A binder for this site on a Tubby C 2 family protein faces a mixed chemical problem. Strands and adjoining loops present aliphatic and aromatic side chains, which favor burial, among amides, a histidine and an arginine, which need partners if they are to give up their water.

The target sequence: MSEFFIQEQQLSNVTRTLVKDEDGKSLFLLVGRWGTRGDALSLYTMSGELVASIRQTSFAFGSRFELYKGFEKVGVLRKILNLNADFYYIQHMHWTVLGDIKNHRYSIYQVNHKVMAMSKATLFSGDYFSLDVTNDEDAPLCICVAAVLDYWLYNKKKKQDHKPIIGWGTC

The starting binder, a nanobody: EVQLVESGGGLVQPGGSLTLSCAASGFTGILPAMAWYRQAPGKKRELVAFIVFTGSANYMDSVKGRFTISRDNAKNSVYLQMNSLRAEDTAVYYCAAFEADADDFSWGQGTLVTVSS

Structures here are computed, and every rise, fall or lack of change in binding is likewise an estimate rather than a measurement. Numbering is sequential along each chain, not by an antibody scheme. Each mutant is made from, and compared with, the best design so far, called the incumbent. Mutations are always in the binder, and the residues they touch are the target's.

Mutant 1 is Ala33→Leu/Ser56→Thr/Ala100→Asp/Asp101→Gly. Ala33 rests on the target's Phe87 and Ala100 on Tyr89, Asp101 hydrogen-bonds to His92, and Ser56 has no steady partner. Computed binding goes up, and this becomes the incumbent. In a shifted pose, Asp100 lies against Tyr89 and His94 and hydrogen-bonds to Tyr89 and the His92 backbone. Leu33 stays on Phe87, while Thr56 grazes Leu98 and Gly101 grazes Gln91. The carboxylate may be better placed at 100 than at 101, though no mutation can be credited alone.

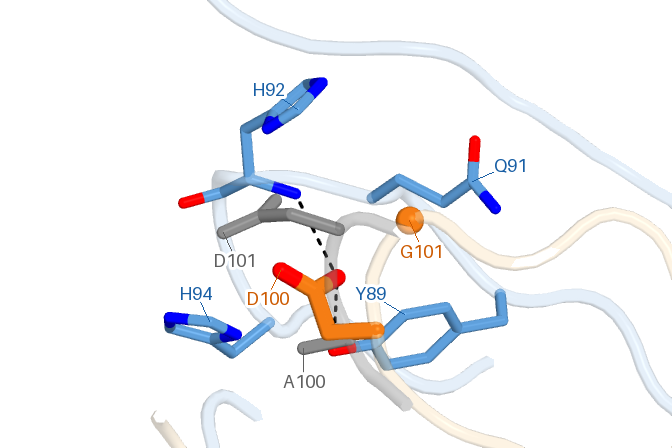
Ala100→Asp/Asp101→Gly with target Tyr89, Gln91, His92 and His94; old side chains are gray, new ones orange and target residues blue. Throughout, dashed lines are the polar contacts of just the one model drawn; a bond that most other predictions lack is treated as absent in the text.

Mutant 2, Ile30→Leu/Phe53→Leu/Tyr59→Arg/Asp100→Ser, replaces that aspartate along with Ile30, which touches the target's His94, Phe53, which covers Val111 and Asn112, and Tyr59, whose backbone bonds to Asn84. Predicted affinity decreases sharply. No reliable pose emerges, so the cause is uncertain; serine may be too short to reach the aspartate's partners.

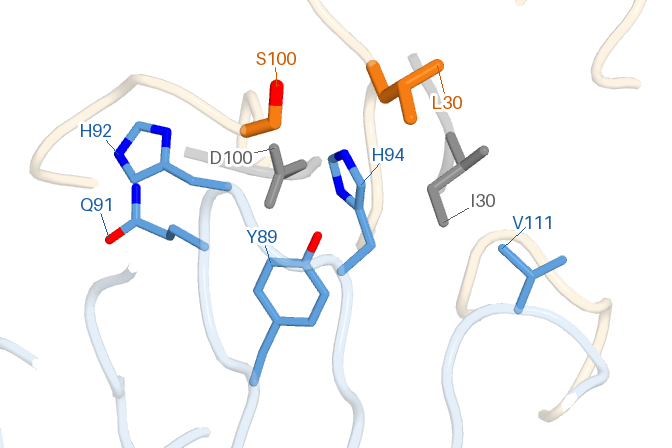
Asp100→Ser/Ile30→Leu with target Tyr89, His92, His94 and Val111.

In mutant 3, Asp100→Asn/Gly101→Leu, the changes are confined to the CDR3 pair facing the target's Tyr89, Gln91, His92 and His94. Computed binding falls steeply, and the binder cannot be placed with confidence. Asparagine keeps the shape of aspartate, so lost charge, added bulk at 101, or both could be responsible.

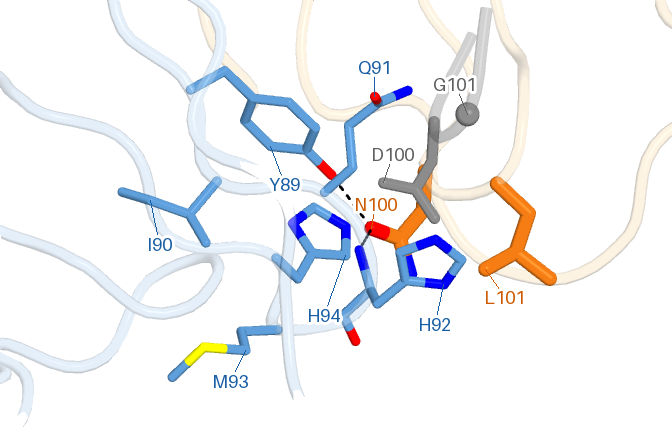
Asp100→Asn/Gly101→Leu with the target stretch from Tyr89 to His94.

Mutant 4 carries Tyr59→Gln/Asp103→Trp. The Tyr59 backbone bonds to the target's Asn84, and Asp103 forms a salt bridge with Arg78. There is a large decrease in predicted affinity, again without a dependable pose. An indole cannot preserve the ion pair, but the change at 59 may matter too.

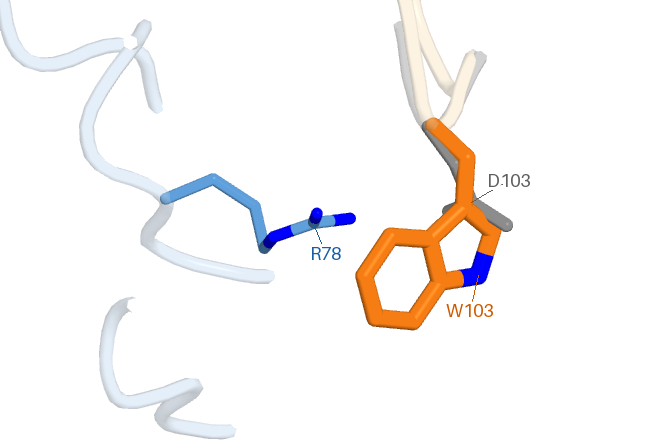
Asp103→Trp beside target Arg78, with the mutant laid onto the earlier design's pose.

Mutant 5 is Pro32→Leu/Phe53→Leu/Asn58→Ser. Pro32 meets the target's Tyr89, Phe53 covers Val111 and Asn112, and Asn58 hydrogen-bonds to Asn84. Predicted affinity increases, and all three are kept. As the pose shifts, Leu32 spans Tyr89 and Val111, while Ser58 settles against Leu83 and bonds to the backbone of Asn84 and Ala85. Leu53 only brushes its partners. A short hydroxyl side chain plausibly fits close to this loop, and leucine at 32 may bury more nonpolar surface.

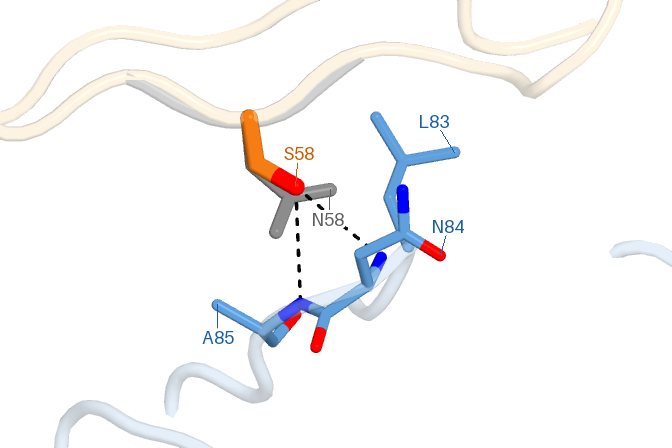
Asn58→Ser with target Leu83, Asn84 and Ala85, the old binder laid onto the new pose.

Mutant 6, Thr56→Val/Gly101→Leu, alters a threonine now resting on the target's Leu98 and a glycine whose backbone now bonds to Tyr89. Computed binding goes far down. The binder moves, Val56 merely skims Leu98, and Leu101 loses the Tyr89 bond for faint contact with Gln91 and His92. The loop may need glycine's smallness or flexibility, although valine also removes a hydroxyl.

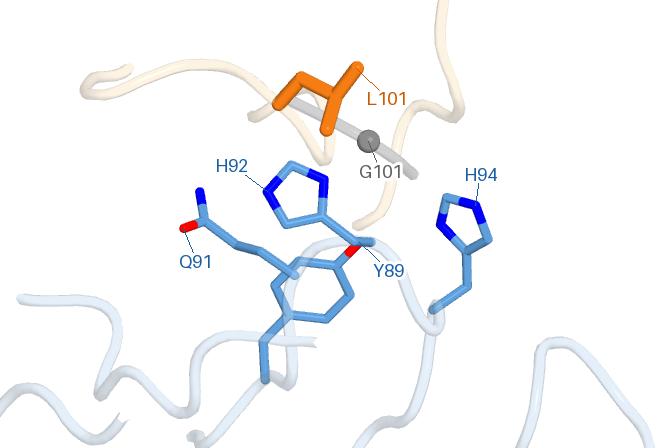
Gly101→Leu with target Tyr89, Gln91, His92 and His94.

In mutant 7, Ile30→Pro/Ala57→Thr, the outgoing isoleucine touches the target's Val111 and the alanine has no lasting contact. Computed binding rises, giving a new incumbent. Pro30 remains on Val111, Thr57 remains unpartnered, and the binder's Thr54 gains contact with Tyr109. The contacts explain little; proline might restrain CDR1 in a useful shape.

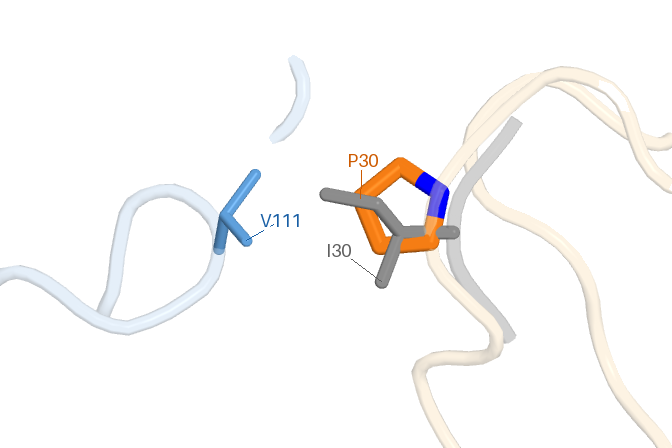
Ile30→Pro beside target Val111.

Mutant 8 combines Pro30→Leu/Leu33→Phe/Phe50→Tyr/Thr54→Arg. Pro30 sits on the target's Val111, Leu33 on Leu81 and Phe87, Phe50 on Leu81, Leu83 and Ala85, and Thr54 on Tyr109 and Asn112. Predicted affinity drops heavily. In a shifted pose, Phe33 meets Phe87 and Leu98, Arg54 keeps only Asn112, and Leu30 and Tyr50 make just glancing contacts. Binder positions 33, 47 and 50 all leave Leu81, suggesting that the added bulk disrupts a fitted hydrophobic cluster.

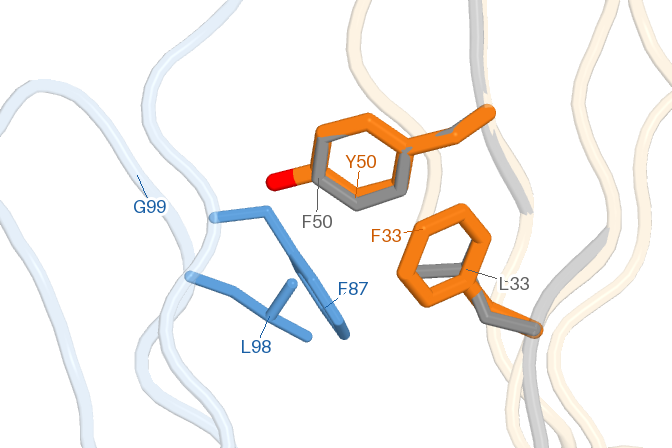
Phe50→Tyr/Leu33→Phe with target Phe87, Leu98 and Gly99, the old binder laid onto the new pose.

Mutant 9, Pro30→Leu/Leu53→Trp, replaces the proline on the target's Val111 and a leucine lightly touching Val111 and Asn112. Computed binding goes down. Trp53 spreads over Thr96, Leu98, Tyr109 and Val111 and hydrogen-bonds to Asn112, but the binder's Thr54 and Thr56 lose their packing, and Leu30 hardly reaches Val111. The indole seems to take over surface that its neighbors already covered, and losing proline may add to the cost.

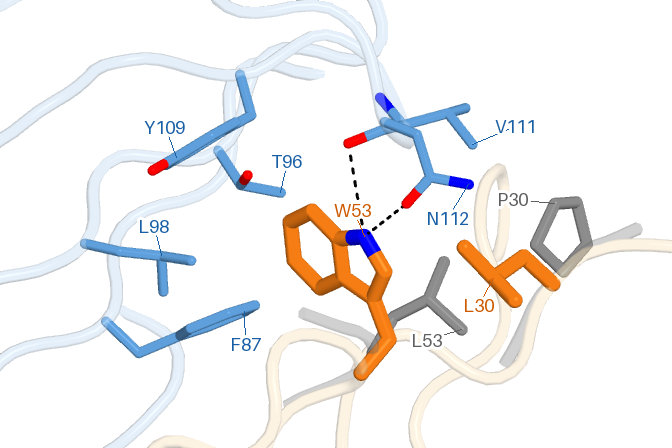
Leu53→Trp/Pro30→Leu with target Thr96, Leu98, Tyr109, Val111 and Asn112.

Mutant 10 is Pro30→Tyr/Val52→Phe/Ser58→Ile. Pro30 contacts the target's Val111, Val52 lies on Phe87 and Leu98, and Ser58 holds the loop from Leu83 to Ala85. Predicted affinity decreases greatly. The binder adopts another pose, with Phe52 on Tyr44, Met46, Ser47 and Gly48, Ile58 on Tyr44, and Tyr30 unengaged. The larger side chains probably no longer fit the original site.

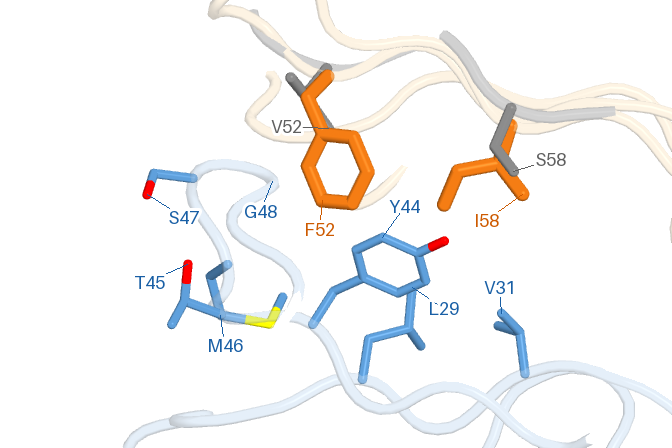
Val52→Phe/Ser58→Ile with target Tyr44, Met46, Ser47 and Gly48, the old binder laid onto the new pose.

Mutant 11 introduces Val52→Thr/Thr56→Asn/Asp100→Ile/Gly101→Asp. Val52 and Thr56 share the target's Leu98, Asp100 hydrogen-bonds to Tyr89 and His94, and the Gly101 backbone bonds to Tyr89. The result is much lower computed binding. Thr52 and Asn56 preserve the packing, Ile100 rests on His94, and Asp101 takes over the bonds to Tyr89 and His94, while the binder's Asp103 loses its bond to Gln91. The relocated carboxylate may be an imperfect substitute, or greater polarity beside Leu98 may be costly.

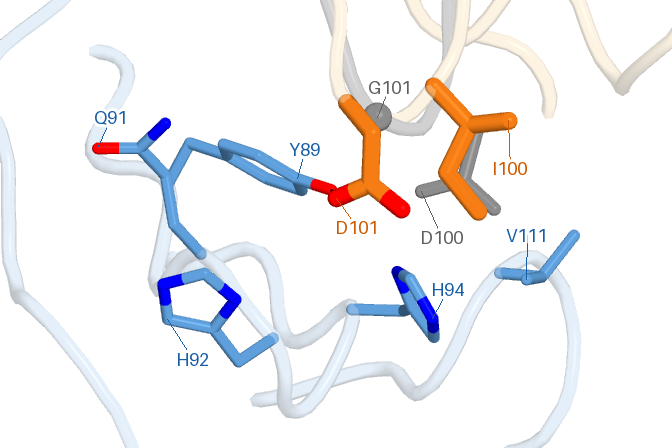
Asp100→Ile/Gly101→Asp with target Tyr89, Gln91, His92 and His94.

Mutant 12 is Leu32→Ile/Thr54→Leu/Tyr59→His. Leu32 bridges the target's Tyr89 and Val111, Thr54 meets Tyr109 and Asn112, and Tyr59 makes its backbone bond to Asn84. Predicted affinity falls a long way. Ile32 and Leu54 keep the same partners, but His59 disengages, and the binder's Phe50 loses Leu83 and its Ser58 the bond to Ala85. The tyrosine side chain may help position CDR2 against that loop.

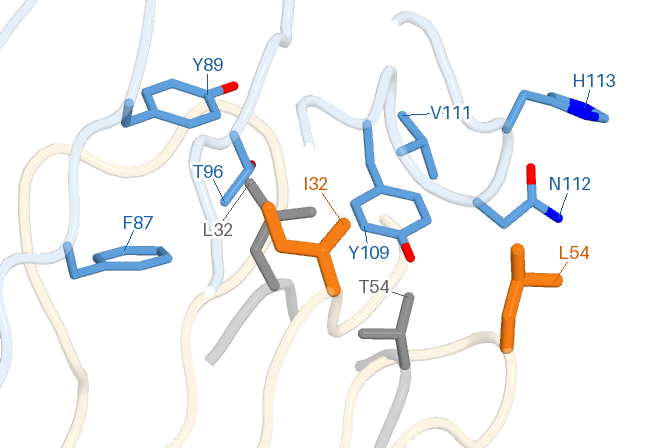
Thr54→Leu/Leu32→Ile with target Tyr89, Tyr109, Val111 and Asn112.

Mutant 13, Thr54→Trp/Tyr59→Phe/Phe105→Trp, changes the same threonine and tyrosine, plus a phenylalanine lying on the target's Ile80 and Leu81. Computed binding goes down markedly. Trp54 and Trp105 gain hydrogen bonds to the backbone of Val111 and Ile80 respectively, yet Phe59 lets go of Asn84 and the binder's Leu47 leaves Leu81 and Leu83. The new bonds apparently do not repay the disturbance around those leucines.

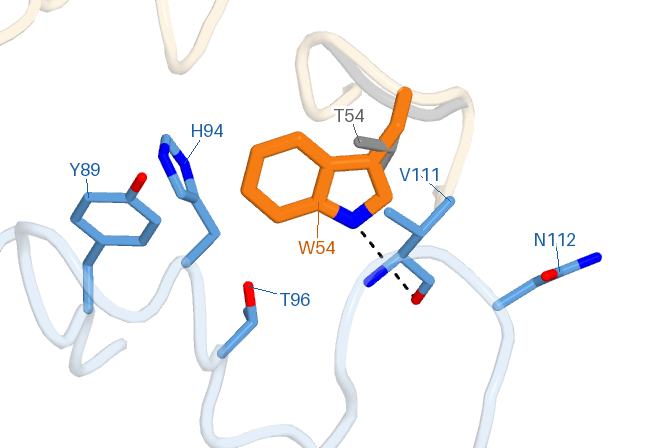
Thr54→Trp with target Val111 and Asn112, the old binder laid onto the new pose.

Mutant 14 carries Leu31→Ile/Val52→Ala/Thr54→Val. Leu31 has no regular partner, Val52 touches the target's Phe87 and Leu98, and Thr54 touches Tyr109 and Asn112. Predicted affinity increases, and the mutant takes over as incumbent. Ile31 stays out of contact, Ala52 retains only Leu98, and Val54 keeps the threonine's partners. No new contact explains the gain. Valine may offer the same branched shape at a lower cost of desolvation, and alanine may ease crowding.

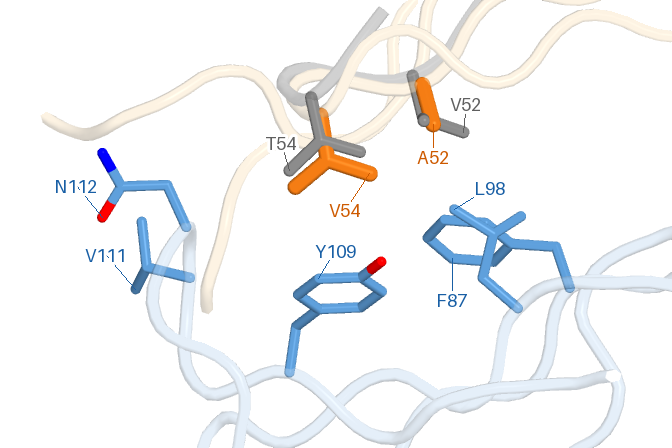
Thr54→Val/Val52→Ala with target Phe87, Leu98, Tyr109 and Asn112.

In mutant 15, Thr56→Ser/Ser58→Ala/Asp100→Asn/Gly101→Asp, the old residues engage the target's Leu98 (from 56), the Asn84 loop (from 58), and Tyr89 and His94 (from the CDR3 pair). Computed binding drops sharply. The pose shifts, leaving Ser56 just touching Cys171 and Ala58 on Trp168, though Asn100 and Asp101 still bond to Tyr89. Removing the hydroxyl at 58 may release CDR2 from the loop.

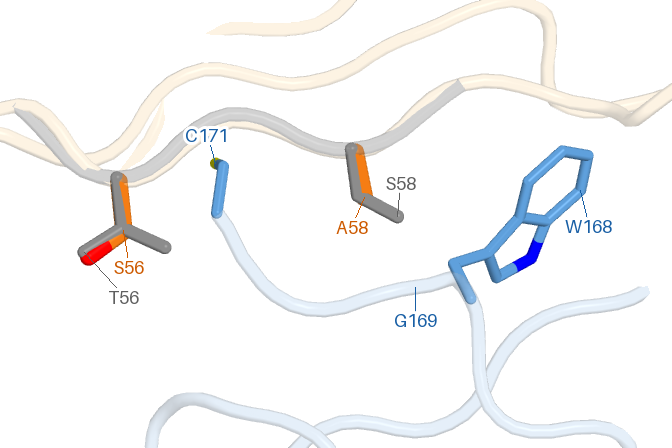
Ser58→Ala/Thr56→Ser with target Trp168, Gly169 and Cys171, the old binder laid onto the new pose.

Mutant 16 is Val54→Ile/Thr56→Ile/Asp100→Gly/Asp104→Ala. Val54 lies on the target's Tyr109 and Asn112 and Thr56 on Leu98; Asp100 bonds to Tyr89 and His94, and Asp104 grazes Arg78. A large decrease in predicted affinity follows. Both isoleucines pack against Leu98, but Gly100 only brushes Tyr89, Ala104 has no steady contact, and the binder's Asp103 loses its backbone bond to Arg78. Extra hydrocarbon seems unable to replace the polar contacts of CDR3.

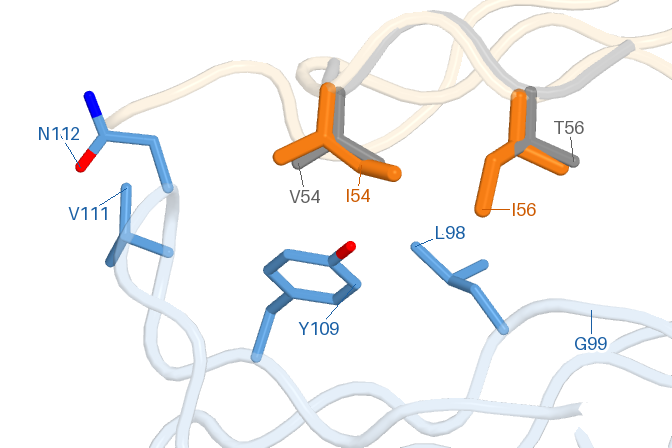
Val54→Ile/Thr56→Ile with target Leu98, Tyr109 and Asn112.

Mutant 17 combines Phe50→Tyr/Ser58→Arg/Phe98→Leu/Phe105→Arg. Phe50 covers the target's Leu81, Leu83 and Ala85, Ser58 holds the Asn84 loop, Phe98 touches Ile80 and Tyr89, and Phe105 touches Ile80 and Leu81. Computed binding is essentially unchanged, and the incumbent stays. Tyr50 now lies on Phe87 and Leu98 and bonds to the Gly99 backbone, while Arg58 forms a salt bridge with the target's own Asp100. Leu98 of the binder keeps Tyr89, and Arg105 stays on Leu81 and bonds to the Ile80 backbone. New polar interactions appear to balance those given up.

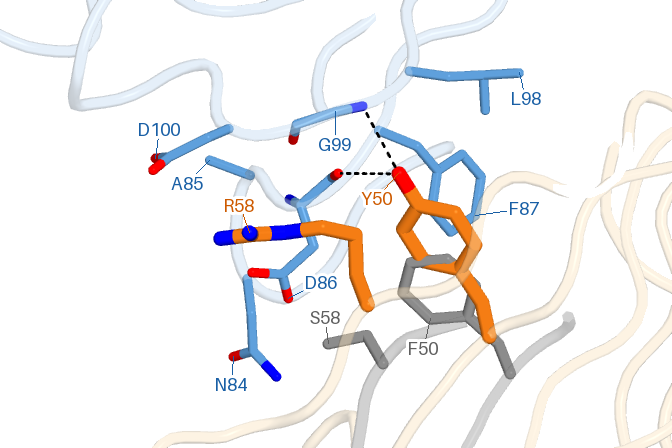
Phe50→Tyr/Ser58→Arg with target Asn84, Phe87, Leu98, Gly99 and Asp100.

Mutant 18, Val54→Thr/Thr56→Ser/Asp100→Pro/Gly101→Pro, alters the residues on the target's Tyr109, Asn112 and Leu98, and the pair bonded to Tyr89 and His94. Predicted affinity decreases steeply, and no trustworthy pose is found. Consecutive prolines remove the carboxylate and the backbone NH groups and restrict the loop, a plausible but unconfirmed cause.

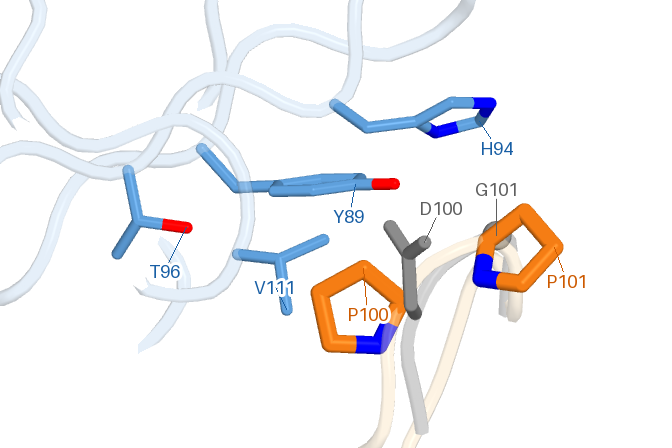
Asp100→Pro/Gly101→Pro with target Tyr89, His94, Thr96 and Val111.

The best design overall is mutant 14, which also inherits the mutations of mutants 1, 5 and 7. Its predicted affinity is far above that of the starting binder, and its interface is modelled with confidence.

Its sequence: EVQLVESGGGLVQPGGSLTLSCAASGFTGPILLMAWYRQAPGKKRELVAFIALVGTTSYMDSVKGRFTISRDNAKNSVYLQMNSLRAEDTAVYYCAAFEDGADDFSWGQGTLVTVSS

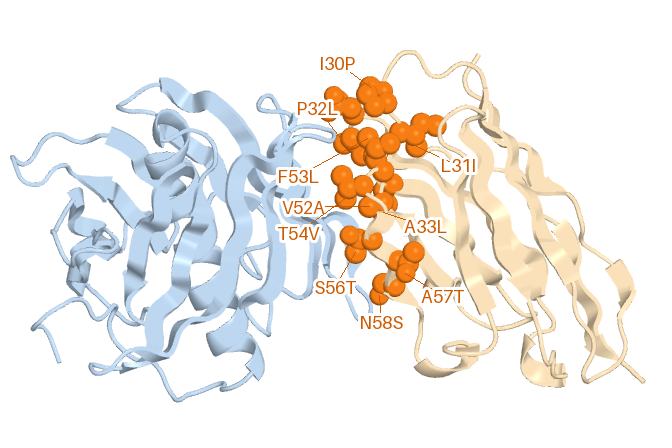
The whole final complex, with the target pale blue, the binder pale orange and side chains that differ from the start as orange spheres.

The predictions favor a fitted hydrophobic surface bordered by polar anchors, although mutations always came in groups and each preference is an inference. The binder's Leu33, Leu47, Phe50, Phe98 and Phe105 cover the target's Ile80, Leu81, Leu83, Phe87 and Tyr89; a more polar arrangement at 50, 58 and 105, with leucine at 98, only draws level. The target's Val111 suits proline at 30 and leucines at 32 and 53. Its Leu98, Tyr109 and Asn112 suit compact side chains: alanine at 52, valine at 54 and threonine at 56.

For the polar anchors, the predictions favor the binder's Ser58, Tyr59 and Asp61 at the target's Asn84 loop, aspartate at 100 followed by glycine at Tyr89 and His94, and aspartate at 103 near Arg78 and Gln91. Every mutant that gives up the binder's Tyr59, Asp100 or Gly101 has far lower computed binding. The predictions also argue against aromatic bulk at 30, 33 and 52 to 54, where mutants gain new contacts at the expense of established ones.